Client: The target is a type II toxin-antitoxin system RelE family toxin from Verrucomicrobiaceae: MRSIVFHRRAAKYLSRMPRERAIQVRDALREVAGLANIADHPDIKPMSGNLTGWSRLRVGSYRAILTVIEIDNVLYVDALGPRGDIYKG

My starting nanobody, numbered sequentially along the chain, is: QVQLVESGGSLVQPGGSLRLSCAASGRTSDLPNMGWFRQAPGKEREFVAAINLRFGDINYADSAKGRFTLSRDNTKNTVYLQMNSLKPDDTAVYYCAATNVFVLNLKGMPMKYWGQGTQVTVSS

Predicted starting complex, target first:
Amino acid sequence: MRSIVFHRRAAKYLSRMPRERAIQVRDALREVAGLANIADHPDIKPMSGNLTGWSRLRVGSYRAILTVIEIDNVLYVDALGPRGDIYKG
Amino acid sequence: QVQLVESGGSLVQPGGSLRLSCAASGRTSDLPNMGWFRQAPGKEREFVAAINLRFGDINYADSAKGRFTLSRDNTKNTVYLQMNSLKPDDTAVYYCAATNVFVLNLKGMPMKYWGQGTQVTVSS
Repeated sequence: MRSIVFHRRAAKYLSRMPRERAIQVRDALREVAGLANIADHPDIKPMSGNLTGWSRLRVGSYRAILTVIEIDNVLYVDALGPRGDIYKG
Repeated sequence: QVQLVESGGSLVQPGGSLRLSCAASGRTSDLPNMGWFRQAPGKEREFVAAINLRFGDINYADSAKGRFTLSRDNTKNTVYLQMNSLKPDDTAVYYCAATNVFVLNLKGMPMKYWGQGTQVTVSS
């Protein structure tokens, strides 16, 4: 439903992941992009503090930092990385 | 710096077929997305089809589903649009387009690079 647009750093991380893991991330992001409210996804948690307005998505041992840009109907992926290294929250 | 060159536009009768080609040149390594848009006289440019070049996922506009097939040849940085069962409503300038950002489920969002267009005319 929503297009999924990647920040360059997230796309770069995705390109360096093992193919099977990259496919898992793609599929999880497509699930999130199909939701009217992304908070309904079981692996989404909102972030807090100076990252309020962003959410993190768990995909196995990886985390994606993302938000919805409603005016463009876009799921924006700001960062992708291993757990513990992406953002504090 | 990516250049896109379309070819294959022609005059055809209703029910006919055409194959459009788009060759990408310049800095094309890891080019994220390519696709096709079209613009009929007096209408806004509209999305036809696009492919994510990393995963191979393809999206079609409703007007193209079942009649048009997008495919690629990564060894030449070329995408093709096979158009079957053409109708007068398919008459348009067809533009190849590409993103400079990585996108999944690409639809009618803004593209970065555009070709010059190739005319397709469906008329008896």

Consultant: Every structure and binding effect here is computed rather than measured.

Client: Is the F102→L/N105→K/K107→R mutant expected to bind less well than the starting design?

Consultant: Yes, much weaker binding is predicted, with no reliable pose. In the starting CDR3, F102 rests against target F6, A11 and L14, while N105 and K107 hydrogen-bond to the target's N-terminal backbone. Lysine at 105 may be unwelcome beside an arginine-rich surface. The starting design remains the incumbent.

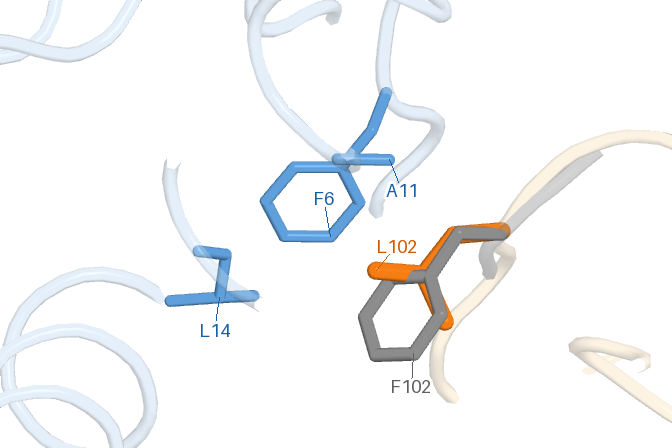
F102→L beside target F6, A11 and L14, with the old side chain gray, the new one orange and target residues blue. Throughout, dashed lines are the polar contacts of just the one model drawn; only those that persist from model to model count as bonds in the text.

Client: Say whether R54→Q/F55→Y/N105→R/L106→I raises predicted binding.

Consultant: It doesn't; predicted binding falls sharply and the pose is uncertain. In CDR2, R54 lies against target S15, and F55 nestles among target L14, A22, I23 and R26. A hydroxyl may suit that largely greasy pocket poorly, and 105 again receives a positive charge.

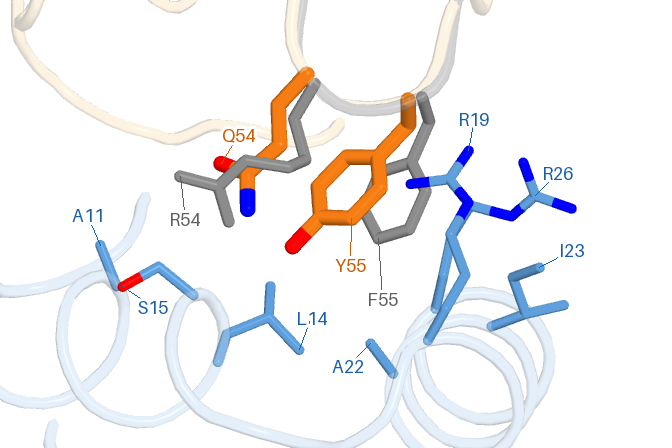
F55→Y/R54→Q overlaid on the incumbent's pose, near target L14, S15, I23 and R26.

Client: What does F102→Y/V103→I/L104→Y/L106→Q do to modelled affinity?

Consultant: It lowers predicted affinity greatly, leaving no dependable pose. Binder F102 and L104 pair their backbones with target F6 and I4, like a neighbouring beta strand, with V103 against target V5. Larger side chains could crowd that pairing.

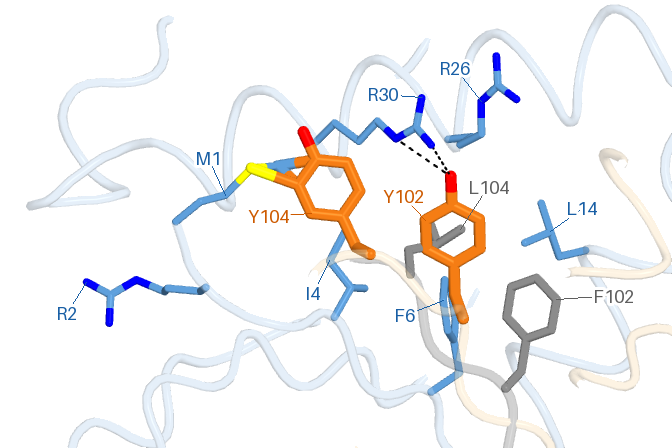
F102→Y/L104→Y near target I4, F6, L14 and R26.

Client: I need a binder at least as good as the incumbent. Does F102→G/L104→G clear that bar?

Consultant: No, it is predicted to fall far short, without a convincing pose. Glycine retains the backbone groups, but removes the side chains covering target I4, F6, A11 and L14 and makes the loop floppier. The pairing probably needs hydrophobic support.

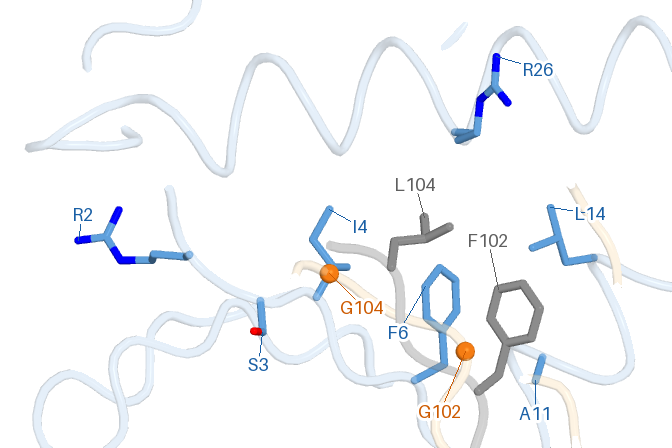
F102→G/L104→G overlaid on the incumbent's pose, near target I4, F6 and A11.

Client: Is F102→L/P110→H expected to bind less well than the incumbent?

Consultant: No, better binding is predicted, and this mutant becomes the incumbent. L102 keeps the backbone pairing and the packing on target F6 and A11, but gives up target L14. H110 grazes target V5 and V74, where proline made no lasting contact. Binder L104 loses target R26, and binder M109 loses target V5, so contacts hardly explain the gain. Since leucine is tolerated at 102, the earlier setback more likely involved N105→K or K107→R.

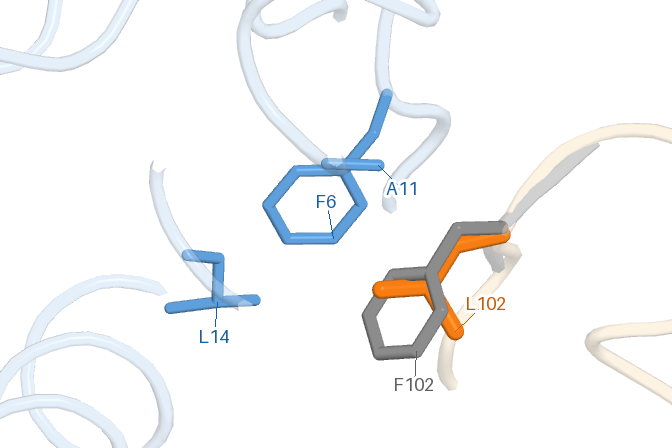
F102→L beside target F6, A11 and L14.

Client: Say whether D57→E/V101→F/L102→Y/M109→L raises predicted binding.

Consultant: It doesn't; computed binding drops steeply and no pose is trustworthy. Binder D57 forms salt bridges with target R26 and R30, which a longer glutamate might misalign. Two added rings near target F6 could also crowd the strand.

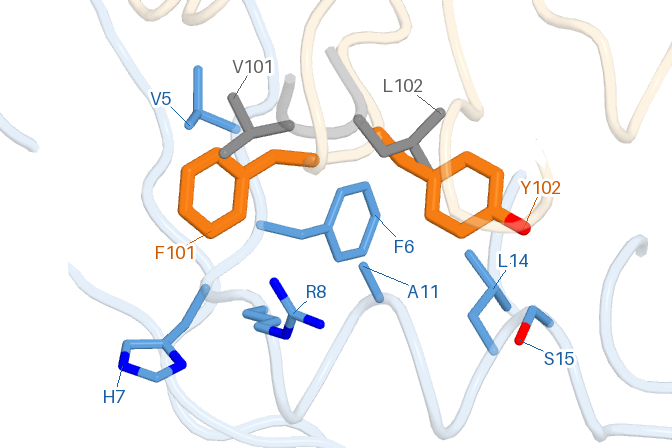
L102→Y/V101→F near target V5, F6, R8 and A11.

Client: What does D30→S/N105→L/K107→R/H110→F do to computed affinity?

Consultant: It lowers predicted affinity considerably. L105 trades asparagine's hydrogen bond to target M1 for packing on target R30, R107 bonds to that M1 backbone, and F110 settles against target S3, V5 and V74. Binder position 30 has no stable contact either way. These plausible contacts don't explain the loss.

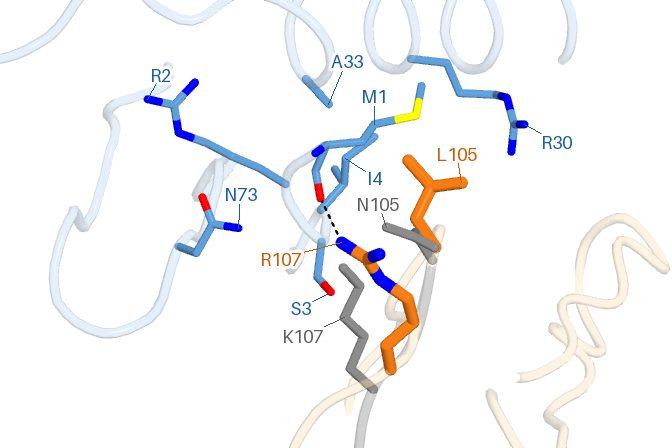
N105→L/K107→R near target M1, S3 and R30.

Client: Does F55→V/D57→R/N100→Y/L102→V at least match the incumbent?

Consultant: No, it falls well short in the predictions, and its placement is unresolved. Arginine at 57 would face target R26 and R30, turning attraction into repulsion. The valines probably underfill the space held by binder F55 and L102, while tyrosine adds bulk near target R8.

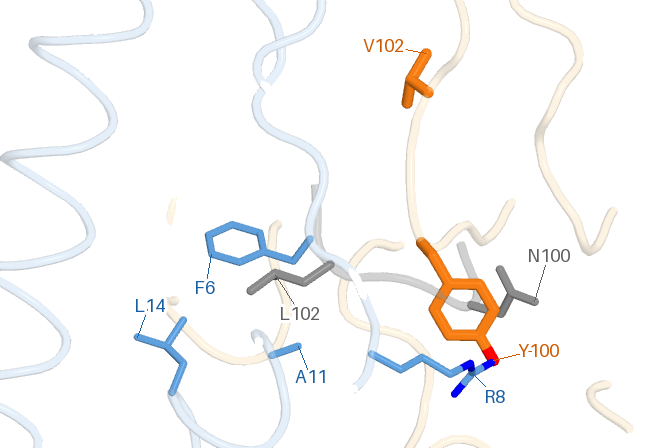
L102→V/N100→Y overlaid on the incumbent's pose, near target F6, R8 and A11.

Client: Would R54→L/V101→I/N105→F be expected to bind less well?

Consultant: No, comparable binding is predicted, so the incumbent stays. L54 gives up arginine's hydrogen bond to target A11, but packs against target L14 as well as S15 and makes a backbone bond to target R19. F105 exchanges the hydrogen bond to target M1 for packing on target I4 and R30. I101 remains peripheral, and binder D57 loses its packing on target R26. Gains and losses may cancel.

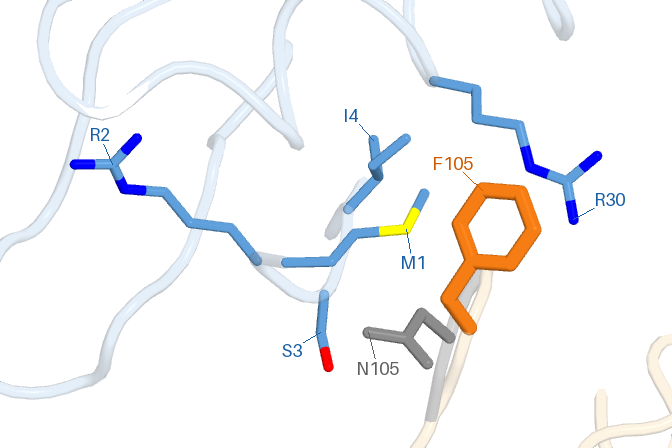
N105→F near target M1, I4 and R30.

Client: Say whether D30→E/F55→N/N100→S/L102→V raises modelled binding.

Consultant: It doesn't; predicted binding is far lower, with no credible pose. A small polar asparagine is probably a poor substitute for binder F55 against target L14 and I23, and valine shortens the side chain reaching toward target F6 and A11.

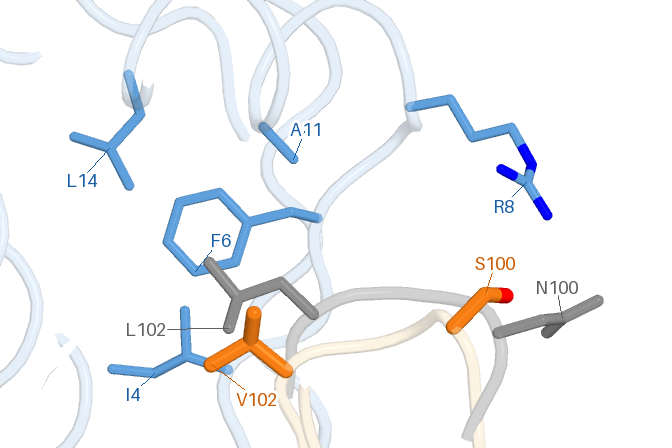
L102→V/N100→S overlaid on the incumbent's pose, near target F6, R8 and A11.

Client: What does V103→I/M109→V do to expected affinity?

Consultant: It lowers predicted affinity. I103 sits on target V5 as valine does, and position 109 stays clear of the target. Binder N105 loses its hydrogen bond to target M1, so these mild replacements may shift the loop.

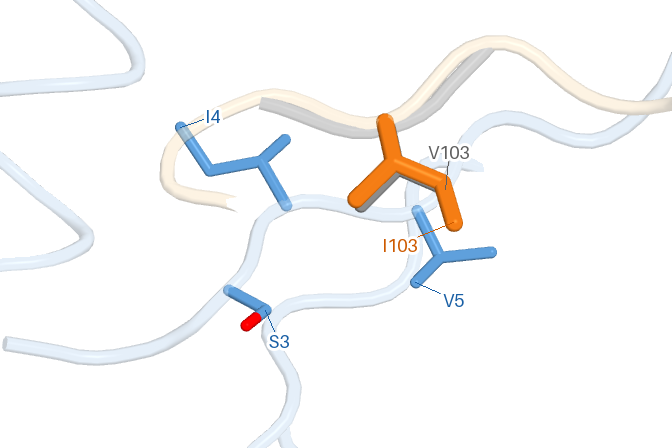
V103→I beside target S3, I4 and V5.

Client: I need to keep pace with the incumbent. Does D30→L/F55→M/D57→G/L104→I manage that?

Consultant: No, it is expected to fall far behind, and no clear pose emerges. Glycine removes the salt bridges to target R26 and R30, methionine lacks F55's flat ring, and isoleucine changes the shape presented to target I4 and F6. Any of these could contribute.

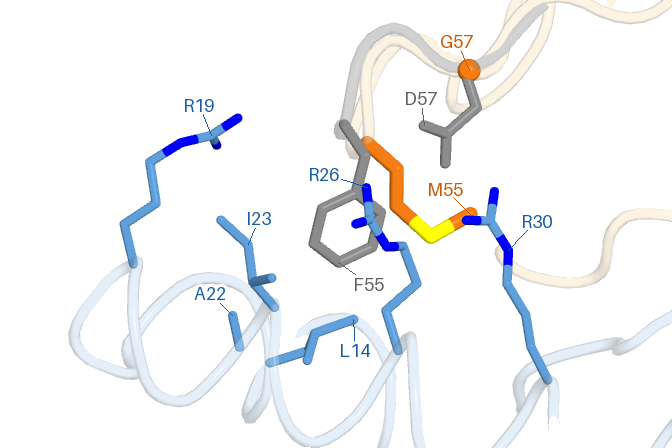
F55→M/D57→G overlaid on the incumbent's pose, near target L14, I23, R26 and R30.

Client: Is D30→Q/L104→R predicted to bind less well?

Consultant: Yes, far weaker binding is expected, without a settled pose. Binder D30 has no lasting target contact, so L104→R is the likelier cause: it puts a charge where leucine covers hydrophobic target I4 and F6.

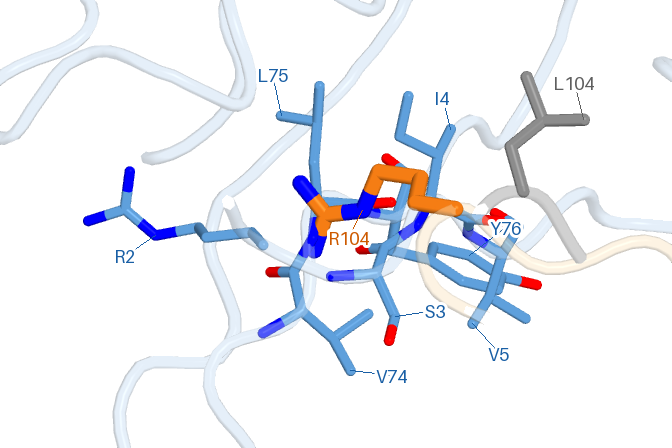
L104→R overlaid on the incumbent's pose, near target S3, I4 and V5.

Client: Say whether R54→L/N100→D/N105→F/M109→K raises computed binding.

Consultant: It doesn't; predicted binding is flat, and the incumbent stays. L54 again packs against target L14 and S15, and F105 against target M1, I4 and R30. D100 only skims target R8, as asparagine does. K109 gains a salt bridge with target D72, yet the combination brings no net benefit.

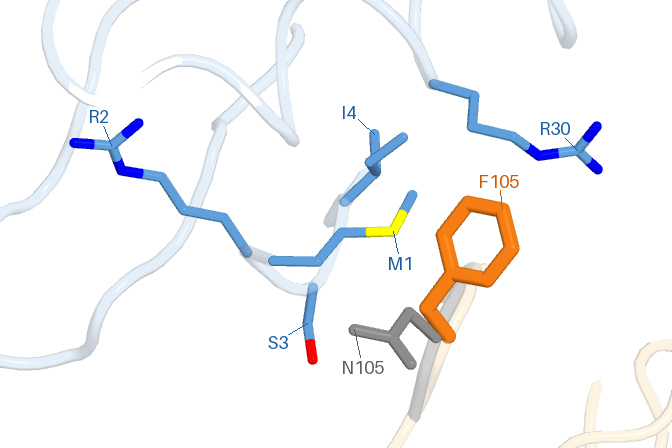
N105→F near target M1, S3, I4 and R30.

Client: What does F55→H/N105→D do to predicted affinity?

Consultant: It lowers computed affinity severely, and the pose is doubtful. Histidine is a more polar ring for the pocket at target L14, A22 and I23. Aspartate cannot donate the hydrogen bond that binder N105 gives to the target M1 backbone.

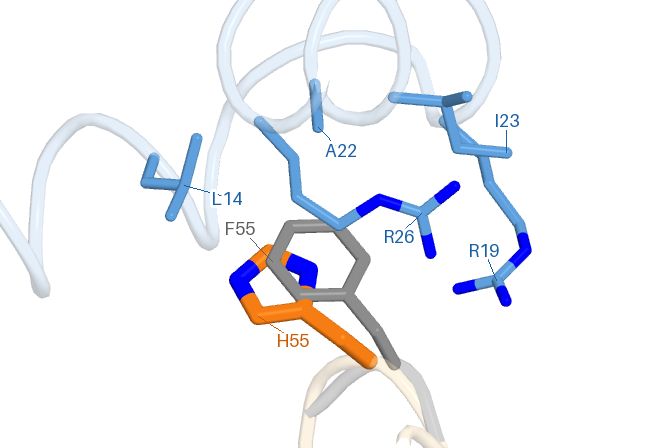
F55→H overlaid on the incumbent's pose, near target L14, A22 and I23.

Client: Does F55→M/L102→S/L104→Y meet the incumbent's standard?

Consultant: No, it is predicted to miss by a wide margin, with no firm pose. Three hydrophobic anchors change together. Serine would leave target F6 and A11 poorly covered, tyrosine may crowd target I4, and methionine may fit the helical pocket less snugly.

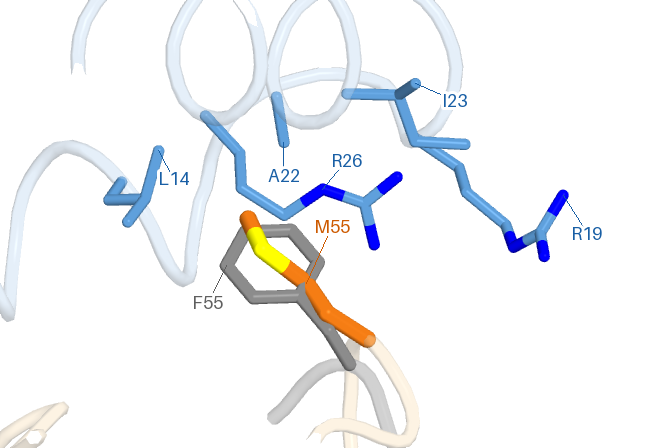
F55→M near target L14, A22, I23 and R26.

Client: Would L53→F/K107→R/M109→K be expected to bind less well?

Consultant: No, stronger binding is predicted, making this mutant the incumbent. Neither 53 nor 109 holds a stable target contact before or after, and R107 merely brushes target S3, where lysine brushes target M1 too. The contacts don't account for the gain. With K107→R also tolerated, N105→K becomes the main suspect in the opening mutant.

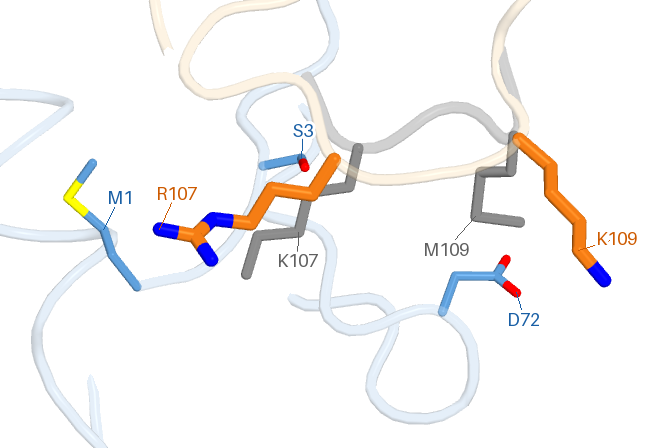
K107→R/M109→K near target M1, S3 and D72.

Client: Say whether R54→D/L104→R raises predicted binding.

Consultant: It doesn't; modelled binding falls heavily, with no reliable pose. Aspartate may not reproduce binder R54's packing on target L14 and S15. Arginine at 104 now appears in a second steep decline, strengthening the inference that target I4 and F6 need a nonpolar partner.

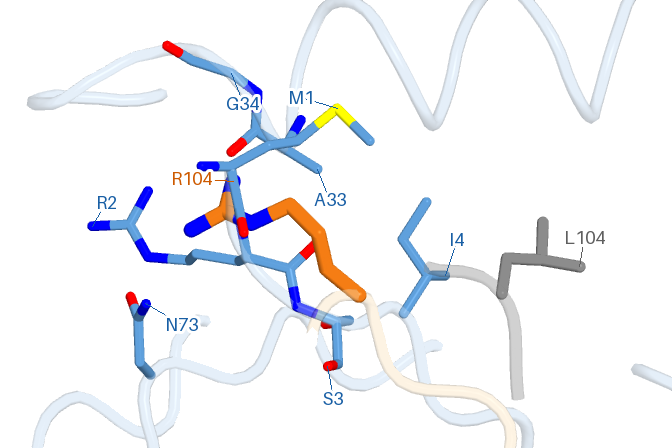
L104→R overlaid on the incumbent's pose, near target R2, S3 and I4.

Client: What does R54→L/N105→F/L106→V/G108→E do to modelled affinity?

Consultant: It raises predicted affinity, and this mutant becomes the incumbent. L54 keeps the packing on target L14 and S15, and both it and F55 gain backbone bonds to target R19. F105 gives up hydrogen bonds to target M1 and R2, but packs against target M1 and R30. V106 and E108 make no steady contact, while R107 now bonds to target S3 and the target D72 backbone. Earlier mutants carrying R54→L/N105→F only drew level, so the gain may depend on the accompanying replacements or the new background.

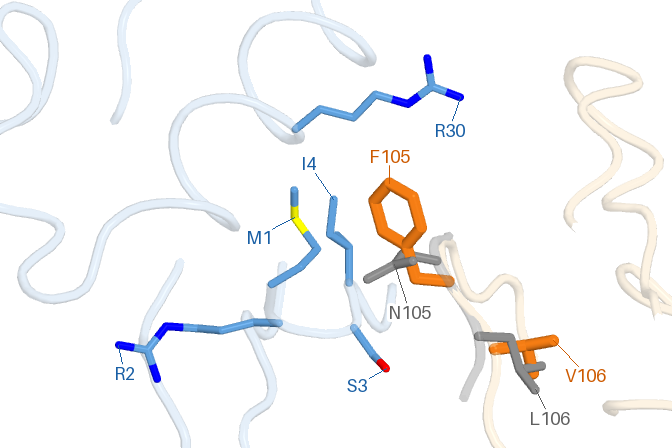
N105→F/L106→V near target M1, S3 and R30.

Client: Which design is best overall?

Consultant: That one, with a confidently modelled interface and far better predicted binding than the start. It carries L53→F/R54→L/F102→L/N105→F/L106→V/K107→R/G108→E/M109→K/P110→H: QVQLVESGGSLVQPGGSLRLSCAASGRTSDLPNMGWFRQAPGKEREFVAAINFLFGDINYADSAKGRFTLSRDNTKNTVYLQMNSLKPDDTAVYYCAATNVLVLFVREKHMKYWGQGTQVTVSS

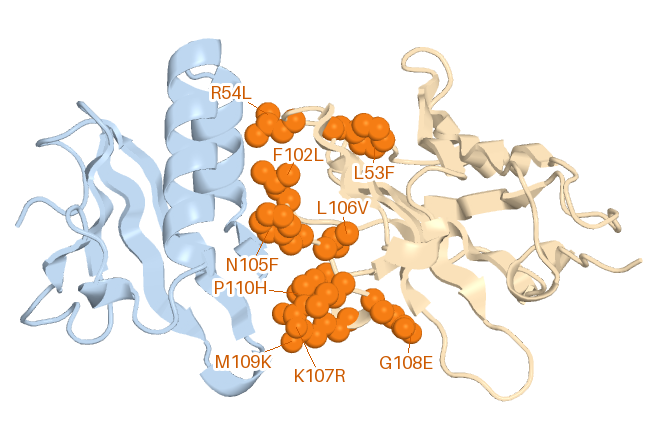
The whole final complex, with the target pale blue, the binder pale orange and side chains that differ from the start as orange spheres.

Client: What does this target want from a binder?

Consultant: The predictions favor a CDR3 strand paired with target I4 and F6, supported by leucine or phenylalanine at binder 102, valine at 103 and leucine at 104. In CDR2, they favor F55 in the pocket between target L14, A22, I23 and R26, and D57 facing target R26 and R30.

The edges allow more variety. The best design places L54 against target L14 and S15, F105 against target M1 and R30, and R107 and K109 by target D72, with K109 forming a salt bridge.

The predictions argue against small or polar side chains at binder 55, 102 and 104, charge at 104 or 105, and losing the aspartate at 57. Because the replacements come in groups, these preferences remain inferences.